# Substitutions in a minibinder against a class I lanthipeptide

The target was a bacterial sequence annotated as a class I lanthipeptide, possibly a single domain of the full protein.

Target sequence: MKNYYVNKNAQSNGDHEVHTEDCKYLPISTNRKLLGEYSSCKPAVTEAKKTYSQSNGCETCCSDCHTS

Starting minibinder, 90 residues: GKYKVEKLEEIGGKLSMRQKVKKSEIESLEEAFDEIYEEIIEKMKRKGLPTNYNAYLSDDGKALIMEDEKNKRTLLLFLEGDEFILININ

Predicted complex (target, then binder):
Amino acid sequence: MKNYYVNKNAQSNGDHEVHTEDCKYLPISTNRKLLGEYSSCKPAVTEAKKTYSQSNGCETCCSDCHTS
Amino acid sequence: GKYKVEKLEEIGGKLSMRQKVKKSEIESLEEAFDEIYEEIIEKMKRKGLPTNYNAYLSDDGKALIMEDEKNKRTLLLFLEGDEFILININ
């Protein structure tokens, strides 16, 4: 299980990306919101969508949940 | 906060900053980047500049990469000697 975070800043397409705590592209702490501990990205993205409806997995660390 | 940004310059569409610090007072480079980033964003906001940056650490953790995808601008914030330096890298 790992901590997951969602970026508070949207990309140009409106997506707020979800990252694992060890992601190469993890935003700095002021740009990220803790989602909690999960064993995979799917429940983390579901949790992120409670704050940002356009939540998407990071292509690098959450590739199974990446849609754009 | 502990870290201040006194001047943020924009010349020819390029942003720059140099901010002297006491290196011995840096407990965590990531925490220093967090604070300096917030100061930079605040000054950009006061200048009417875009502030929608995605900021993350470089692979070695020694720099903060700040990307504005909409305006195609990438900035690098790093510590050189006793100064935090902000430059454009496109």
């Amino acid at each position: 299980m790992k901590n997951y975070y969602v970026n508070k800043n949207a990309q140009s397409n409106g997506d707020h990306e979800v990252h694992t705590e060890d992601c190469k592209y993890l935003p700095i702490s002021t740009n990220r919101k803790l989602l909690g501990e999960y064993s995979s990205c799917k429940p983390a993205v579901t949790e992120a969508k409670k704050t940002y409806s356009q939540s998407n997995g990071c292509e690098t660390c959450c590739s199974d949940c990446h849609t754009s | 906060g502990k870290y201040k940004v006194e001047k943020l310059e924009e010349i020819g569409g390029k942003l720059s900053m140099r901010q002297k610090v006491k290196k011995s007072e840096i407990e965590s480079l990531e925490e220093a980047f967090d604070e300096i980033y917030e100061e930079i964003i605040e000054k950009m906001k006061r200048k009417g500049l875009p502030t929608n940056y995605n900021a993350y650490l470089s692979d070695d953790g020694k720099a903060l990469i700040m990307e504005d995808e909409k305006n195609k601008r990438t900035l690098l914030l790093f510590l050189e000697g006793d100064e935090f330096i902000l430059i454009n890298i496109n």

The site on the target consisted mostly of loops, Asn9 to Ser12 and Lys24 to Ile28, together with Asn7 in a strand and Ser29 to Asn31 in a helix. All structures and binding outcomes here were computed, not measured.

Each mutant was made from the best binder so far, called the template, and compared with it. The starting design could not be placed reliably on the target, so its contacts were unknown.

## Asparagine 54 to glutamate

The first substitution put a negative charge in place of Asn54, in the binder's third strand. The mutant ranked worse. Its placement was also uncertain, leaving no contacts to explain why.

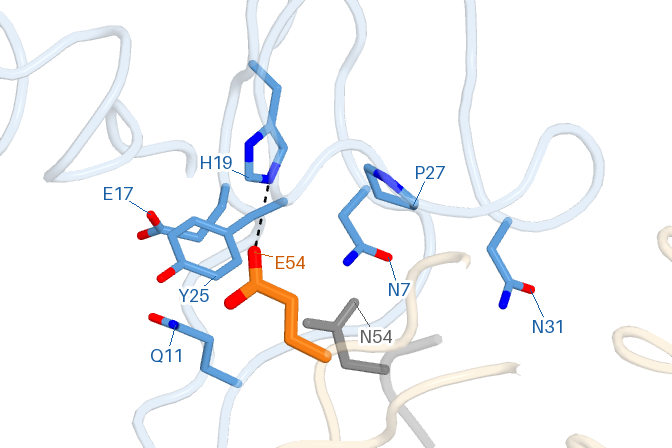
Asparagine 54 (old side chain, gray) to glutamate (new, orange), with target residues in blue, including Asn7, Tyr25 and Pro27. Dashes in these pictures mark polar contacts in a single prediction; some don't hold up in repeat predictions, and the text doesn't count them.

## Tyrosine 56 to methionine

On the same strand, flexible methionine replaced the aromatic Tyr56. This mutant underperformed in silico, with its position on the target unresolved.

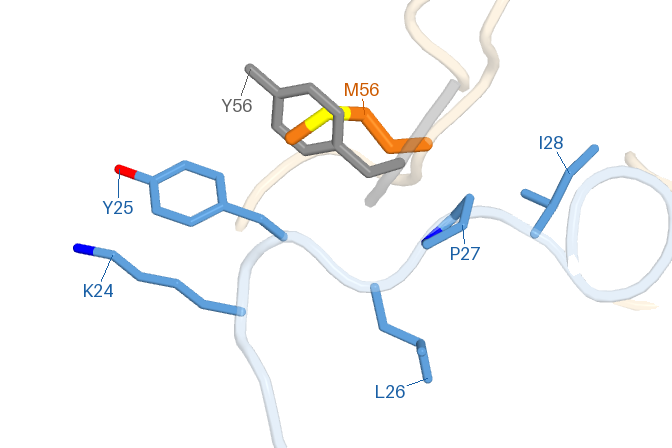
Tyrosine 56 to methionine, with target residues Lys24 to Ile28.

## Tyrosine 37 to asparagine and tyrosine 56 to isoleucine

Two binder rings were removed together, from the first helix and third strand. The mutant ranked lower and had no reliable placement. Neither substitution could be blamed individually.

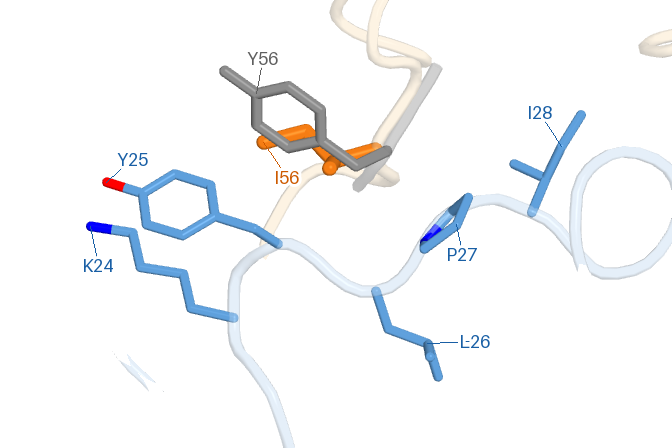
Tyrosine 56 to isoleucine, with target residues Lys24 to Ile28.

## Leucine 57 to glutamate and aspartate 59 to proline

This pair added a negative charge to the third strand and removed one from the following loop. It was predicted to be neutral, and the binding mode stayed undefined.

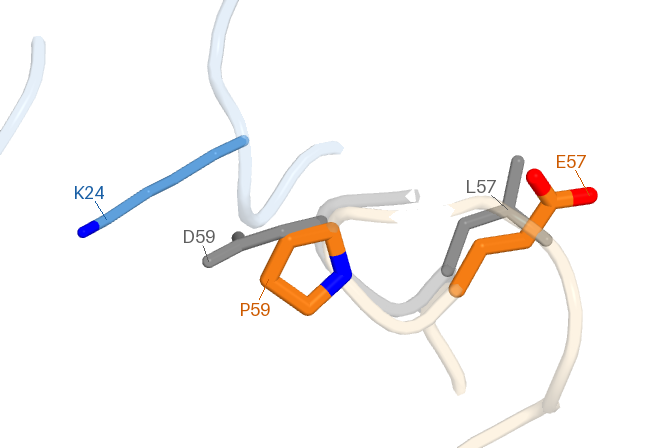
Leucine 57 to glutamate and aspartate 59 to proline, with target Lys24.

## Glutamate 38 to aspartate and lysine 62 to serine

An acidic side chain in the first helix was shortened, and a loop lost a positive charge. The ranking hardly moved, and no dependable placement emerged.

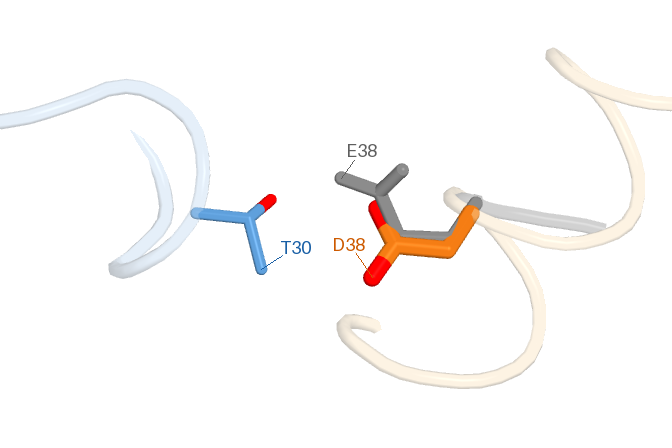
Glutamate 38 to aspartate, with target Thr30.

## Alanine 55 to methionine

With the starting design still the template, a long side chain replaced the small Ala55 in the third strand. Predicted affinity decreased, for reasons the uncertain model could not show.

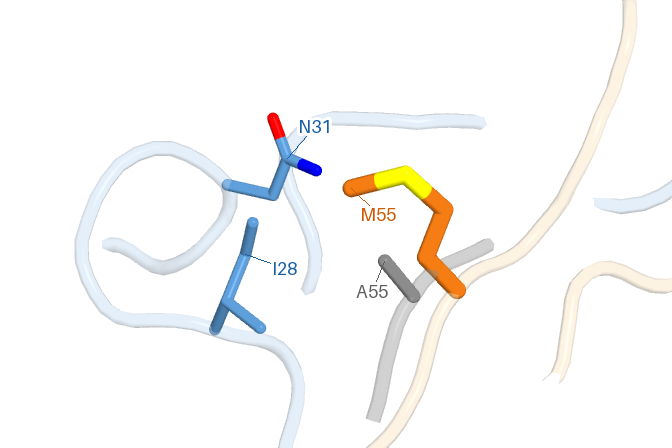
Alanine 55 to methionine, with target Ile28 and Asn31.

## Aspartate 34 to valine

In the first helix, the charged Asp34 gave way to a small, branched hydrophobic residue. The mutant ranked far better and became the template.

The binder now took a defined position, with Val34 against target Ile28 and Thr30. Valine probably suited their nonpolar groups, whereas burying aspartate there would have meant stripping water from a charge.

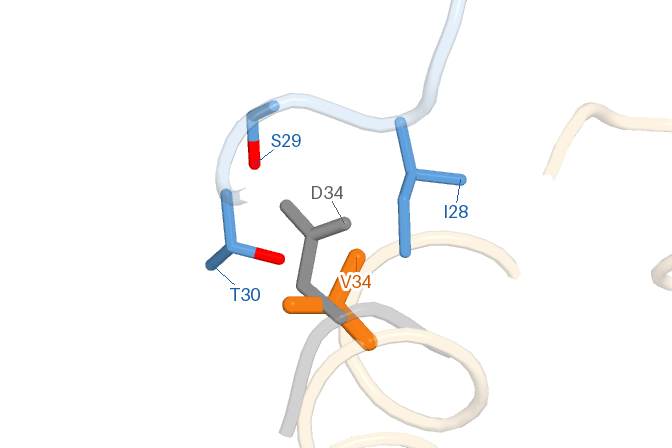
Aspartate 34 to valine, with target Ile28, Ser29 and Thr30.

## Tyrosine 56 to glycine

Glycine removed the side chain of binder Tyr56, which rested on target Tyr25. Predicted affinity decreased sharply, and the defined placement was lost. Since methionine had also ranked worse, the aromatic contact probably mattered, although glycine may additionally have loosened the strand.

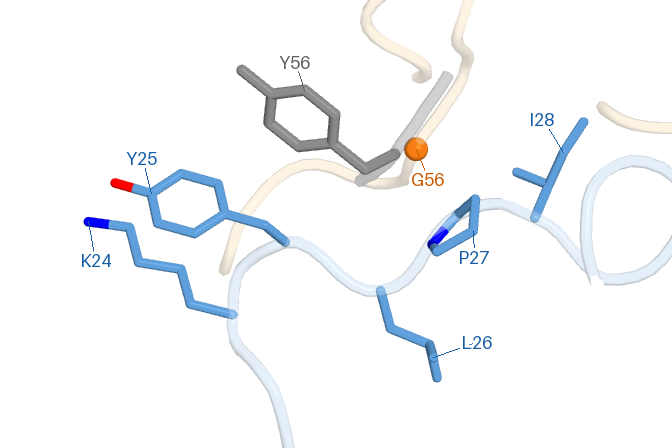
Tyrosine 56 to glycine, with target Tyr25 and its neighbors.

## Glycine 12 to asparagine

Asparagine replaced Gly12, a binder loop residue with no consistent target contact. The substitution was predicted to be neutral and was not kept. Asn12 found no lasting partner either, as expected away from the interface.

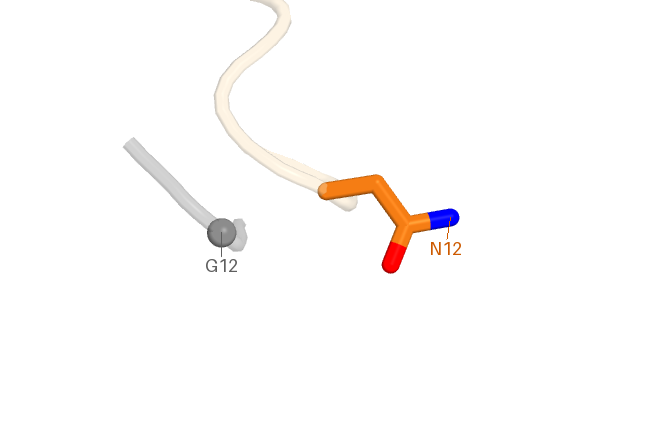
Glycine 12 to asparagine, with no target residue near enough to draw.

## Glutamate 38 to aspartate

Binder Glu38, which lay against target Thr30, was now shortened on its own. The mutant ranked level with the template and was set aside. Asp38 still reached Thr30, suggesting that length mattered little, and binder Leu64 gained a contact with target Ile28.

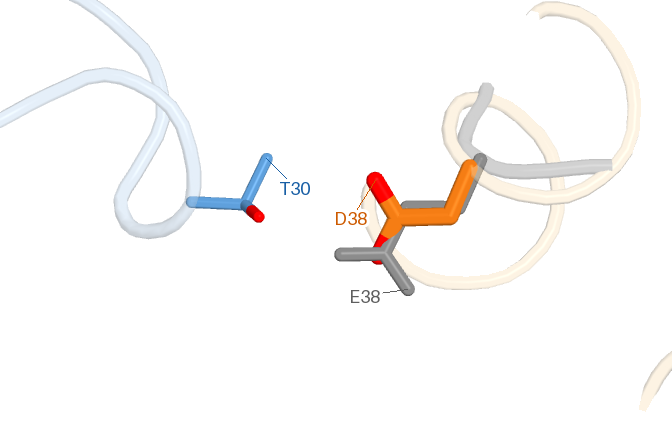
Glutamate 38 to aspartate, with target Thr30.

## Asparagine 52 to histidine and tyrosine 56 to methionine

This mutant altered binder Asn52, a loop residue hydrogen-bonded to the backbone of target Ala10, and Tyr56, the partner of target Tyr25. It ranked far lower and could not be placed reliably. Methionine 56 had already underperformed alone, but losing the asparagine's hydrogen bond may have added to the cost.

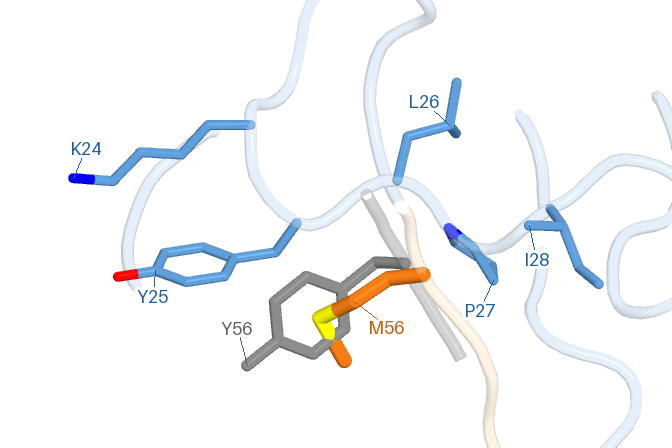
Tyrosine 56 to methionine, with target residues Lys24 to Ile28.

## Leucine 57 to tyrosine and isoleucine 89 to valine

Binder Leu57, in the third strand, only grazed target Lys24, while the loop residue Ile89 had no regular target partner. Replacing both gave a mutant that outperformed the template in silico and took its place.

Tyr57 and binder Leu64 both met target Ile28, while Val89 made no persistent contact. Better enclosure of Ile28 was a plausible reason, though neither substitution was tested alone.

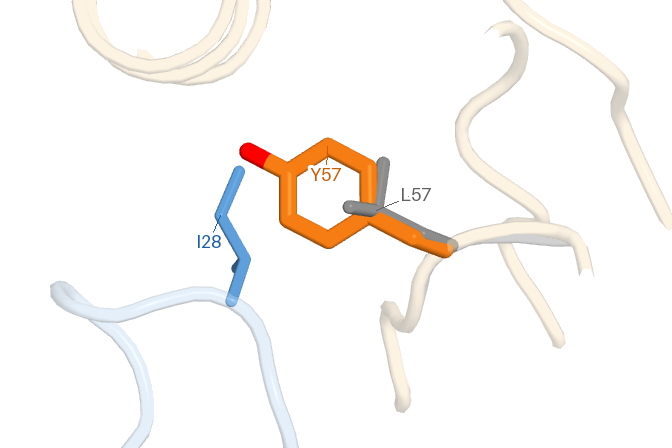
Leucine 57 to tyrosine, with target Ile28.

## Tyrosine 37 to isoleucine

Isoleucine replaced Tyr37 of the first helix, which touched target Ile28, Thr30 and Asn31 and hydrogen-bonded to Asn31. The substitution was predicted to be strongly deleterious, and the binding mode became uncertain. Hydrophobicity alone apparently could not replace tyrosine's reach, flat ring and hydroxyl.

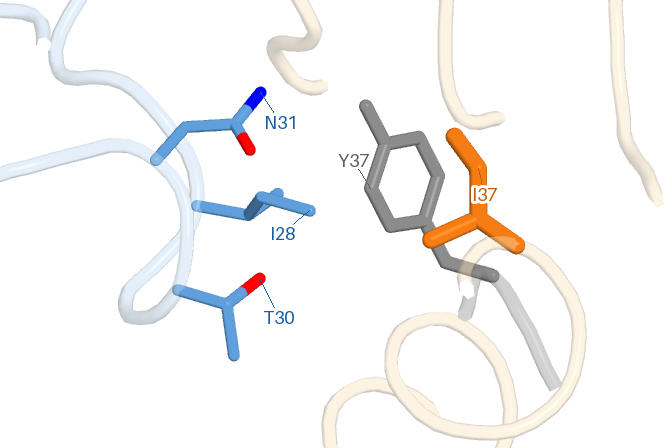
Tyrosine 37 to isoleucine, with target Ile28, Thr30 and Asn31.

## Tyrosine 37 to lysine and aspartate 59 to glutamine

The same tyrosine was changed along with binder Asp59, whose loop position allowed a salt bridge to target Lys24. The mutant ranked far worse and lacked a clear placement. Lysine offered length without a ring, and glutamine polarity without charge, so either could have contributed.

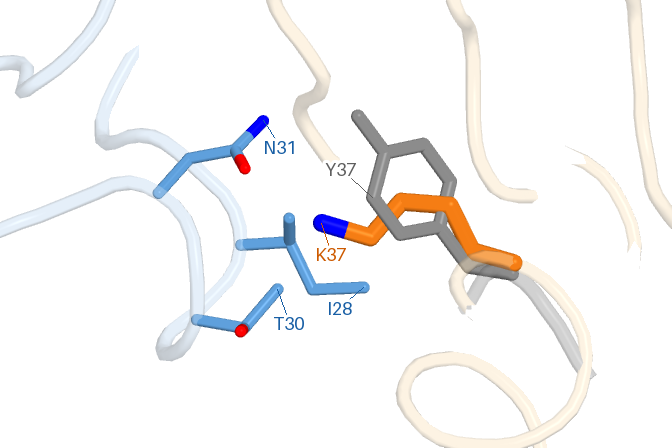
Tyrosine 37 to lysine, with the mutant laid onto the earlier design's pose beside target Ile28, Thr30 and Asn31.

## Valine 34 to histidine and aspartate 59 to glutamine

Here the binder's charged partner for target Lys24 was neutralized, and histidine replaced the valine touching target Ile28 and Thr30. Predicted affinity decreased greatly, and the placement became unreliable. The larger, more polar histidine may have fitted poorly, but its effect could not be separated from that of glutamine.

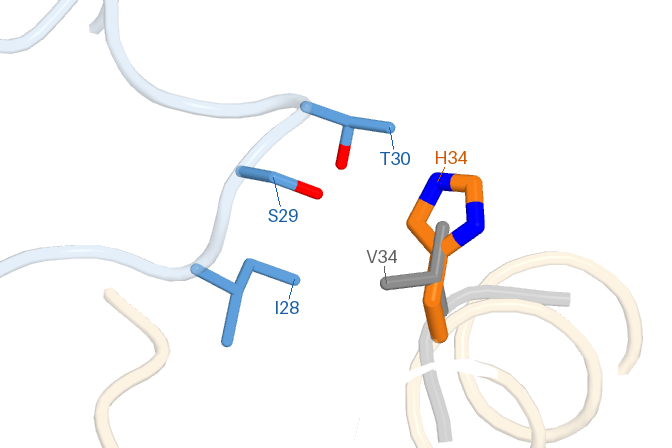
Valine 34 to histidine, with target Ile28, Ser29 and Thr30.

## Tyrosine 37 to serine

Serine kept a hydroxyl at binder position 37 but removed the ring that lay against target Ile28, Thr30 and Asn31. This mutant underperformed severely in silico.

Ser37 had no lasting target contact, and the interface shifted. Binder Val34 left target Ile28, binder Glu38 left target Thr30, and binder Tyr53 lost its backbone hydrogen bond to target Asn9. Binder Glu30 instead touched target Ile28 and hydrogen-bonded to Ser29. A hydroxyl on so short a side chain seemed unable to anchor the helix.

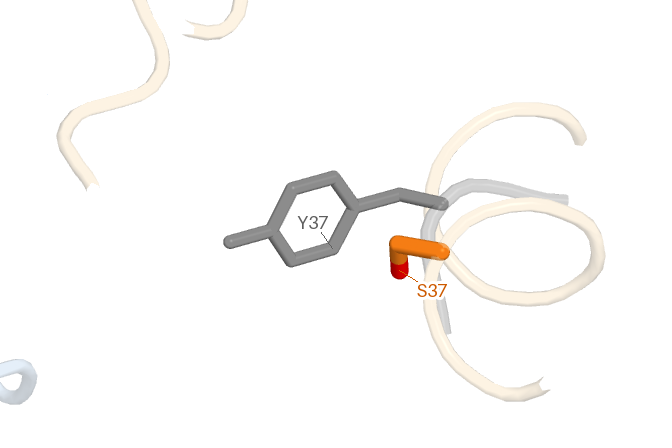
Tyrosine 37 to serine, with the old binder laid onto the new pose and no target residue near enough to draw.

## Tyrosine 53 to histidine

A smaller ring replaced Tyr53, in the third strand, whose backbone hydrogen-bonded to target Asn9. Predicted affinity was essentially unchanged, and the template stayed.

His53 kept the backbone bond, which may explain the tolerance. Binder Glu69 lost its hydrogen bonds to target Ser12, while binder Lys70 came against that serine and binder Glu30 bonded to target Ser29.

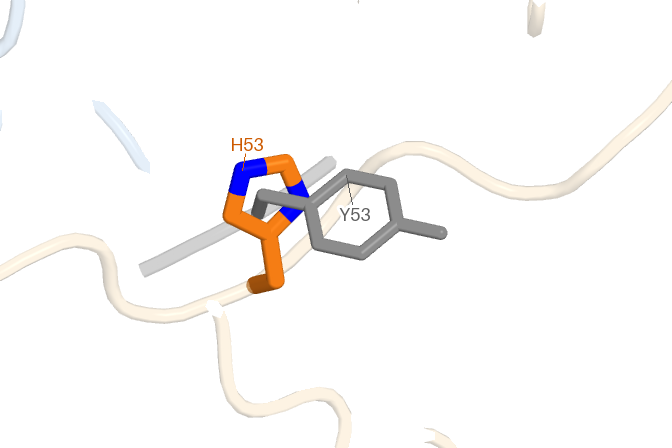
Tyrosine 53 to histidine, with no target residue near enough to draw.

## Tyrosine 53 to tryptophan

The same tyrosine, linked to target Asn9 through its backbone, was exchanged for a larger aromatic residue. The mutant ranked higher and became the template.

Trp53 preserved the bond, and binder Asn52 now rested on Asn9. The indole made no evident target contact, so it may have acted indirectly, by positioning the adjacent loop.

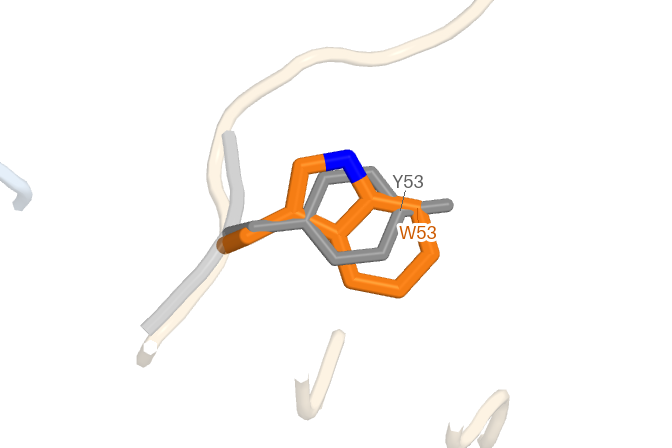
Tyrosine 53 to tryptophan, with no target residue near enough to draw.

## Glutamate 38 to lysine

This substitution reversed the charge of binder Glu38, which touched and hydrogen-bonded to target Thr30. It was predicted to be neutral and was not carried forward. Lys38 kept the packing without the hydrogen bond, suggesting that neither that bond nor the negative charge was essential.

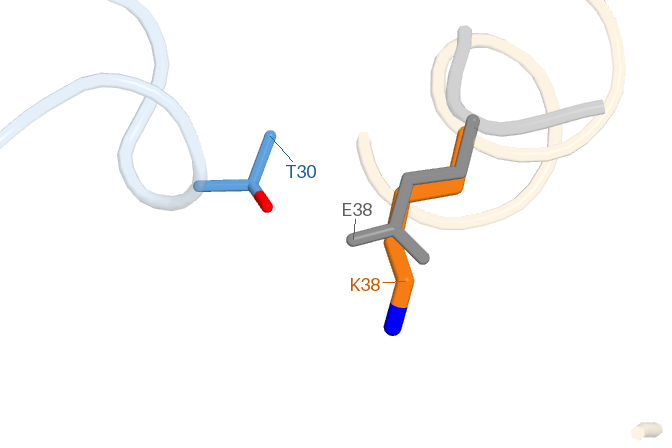
Glutamate 38 to lysine, with target Thr30.

## The final design and what the predictions favored

The best design combined aspartate 34 to valine, tyrosine 53 to tryptophan, leucine 57 to tyrosine and isoleucine 89 to valine. It ranked far better than the start, and its interface was predicted with confidence.

Final sequence: GKYKVEKLEEIGGKLSMRQKVKKSEIESLEEAFVEIYEEIIEKMKRKGLPTNWNAYYSDDGKALIMEDEKNKRTLLLFLEGDEFILINVN

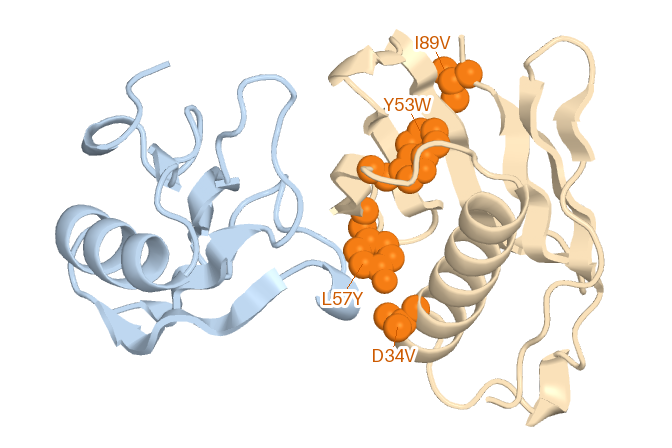
The final complex, with the target pale blue, the binder pale orange and side chains that differ from the start as orange spheres.

The predictions favored hydrophobic and aromatic packing around target Ile28, supplied by binder Val34, Tyr37, Tyr57 and Leu64, with a backbone-to-backbone hydrogen bond from binder Ala55. Position 34 did best with a small nonpolar side chain, and position 37 with tyrosine, which also bonded to target Asn31. Tyrosine was likewise preferred at 56, against target Tyr25, and tryptophan at 53.

Polar contacts completed the modelled interface: binder Asn52, Asp59 and Glu69 engaged target Ala10, Lys24 and Ser12, respectively, although none was substituted alone. Binder position 38 accepted either charge while packing against target Thr30. The predictions argued against aspartate at 34, against losing the ring at 37 or 56 and, on evidence from the starting design only, against glutamate at 54 or methionine at 55.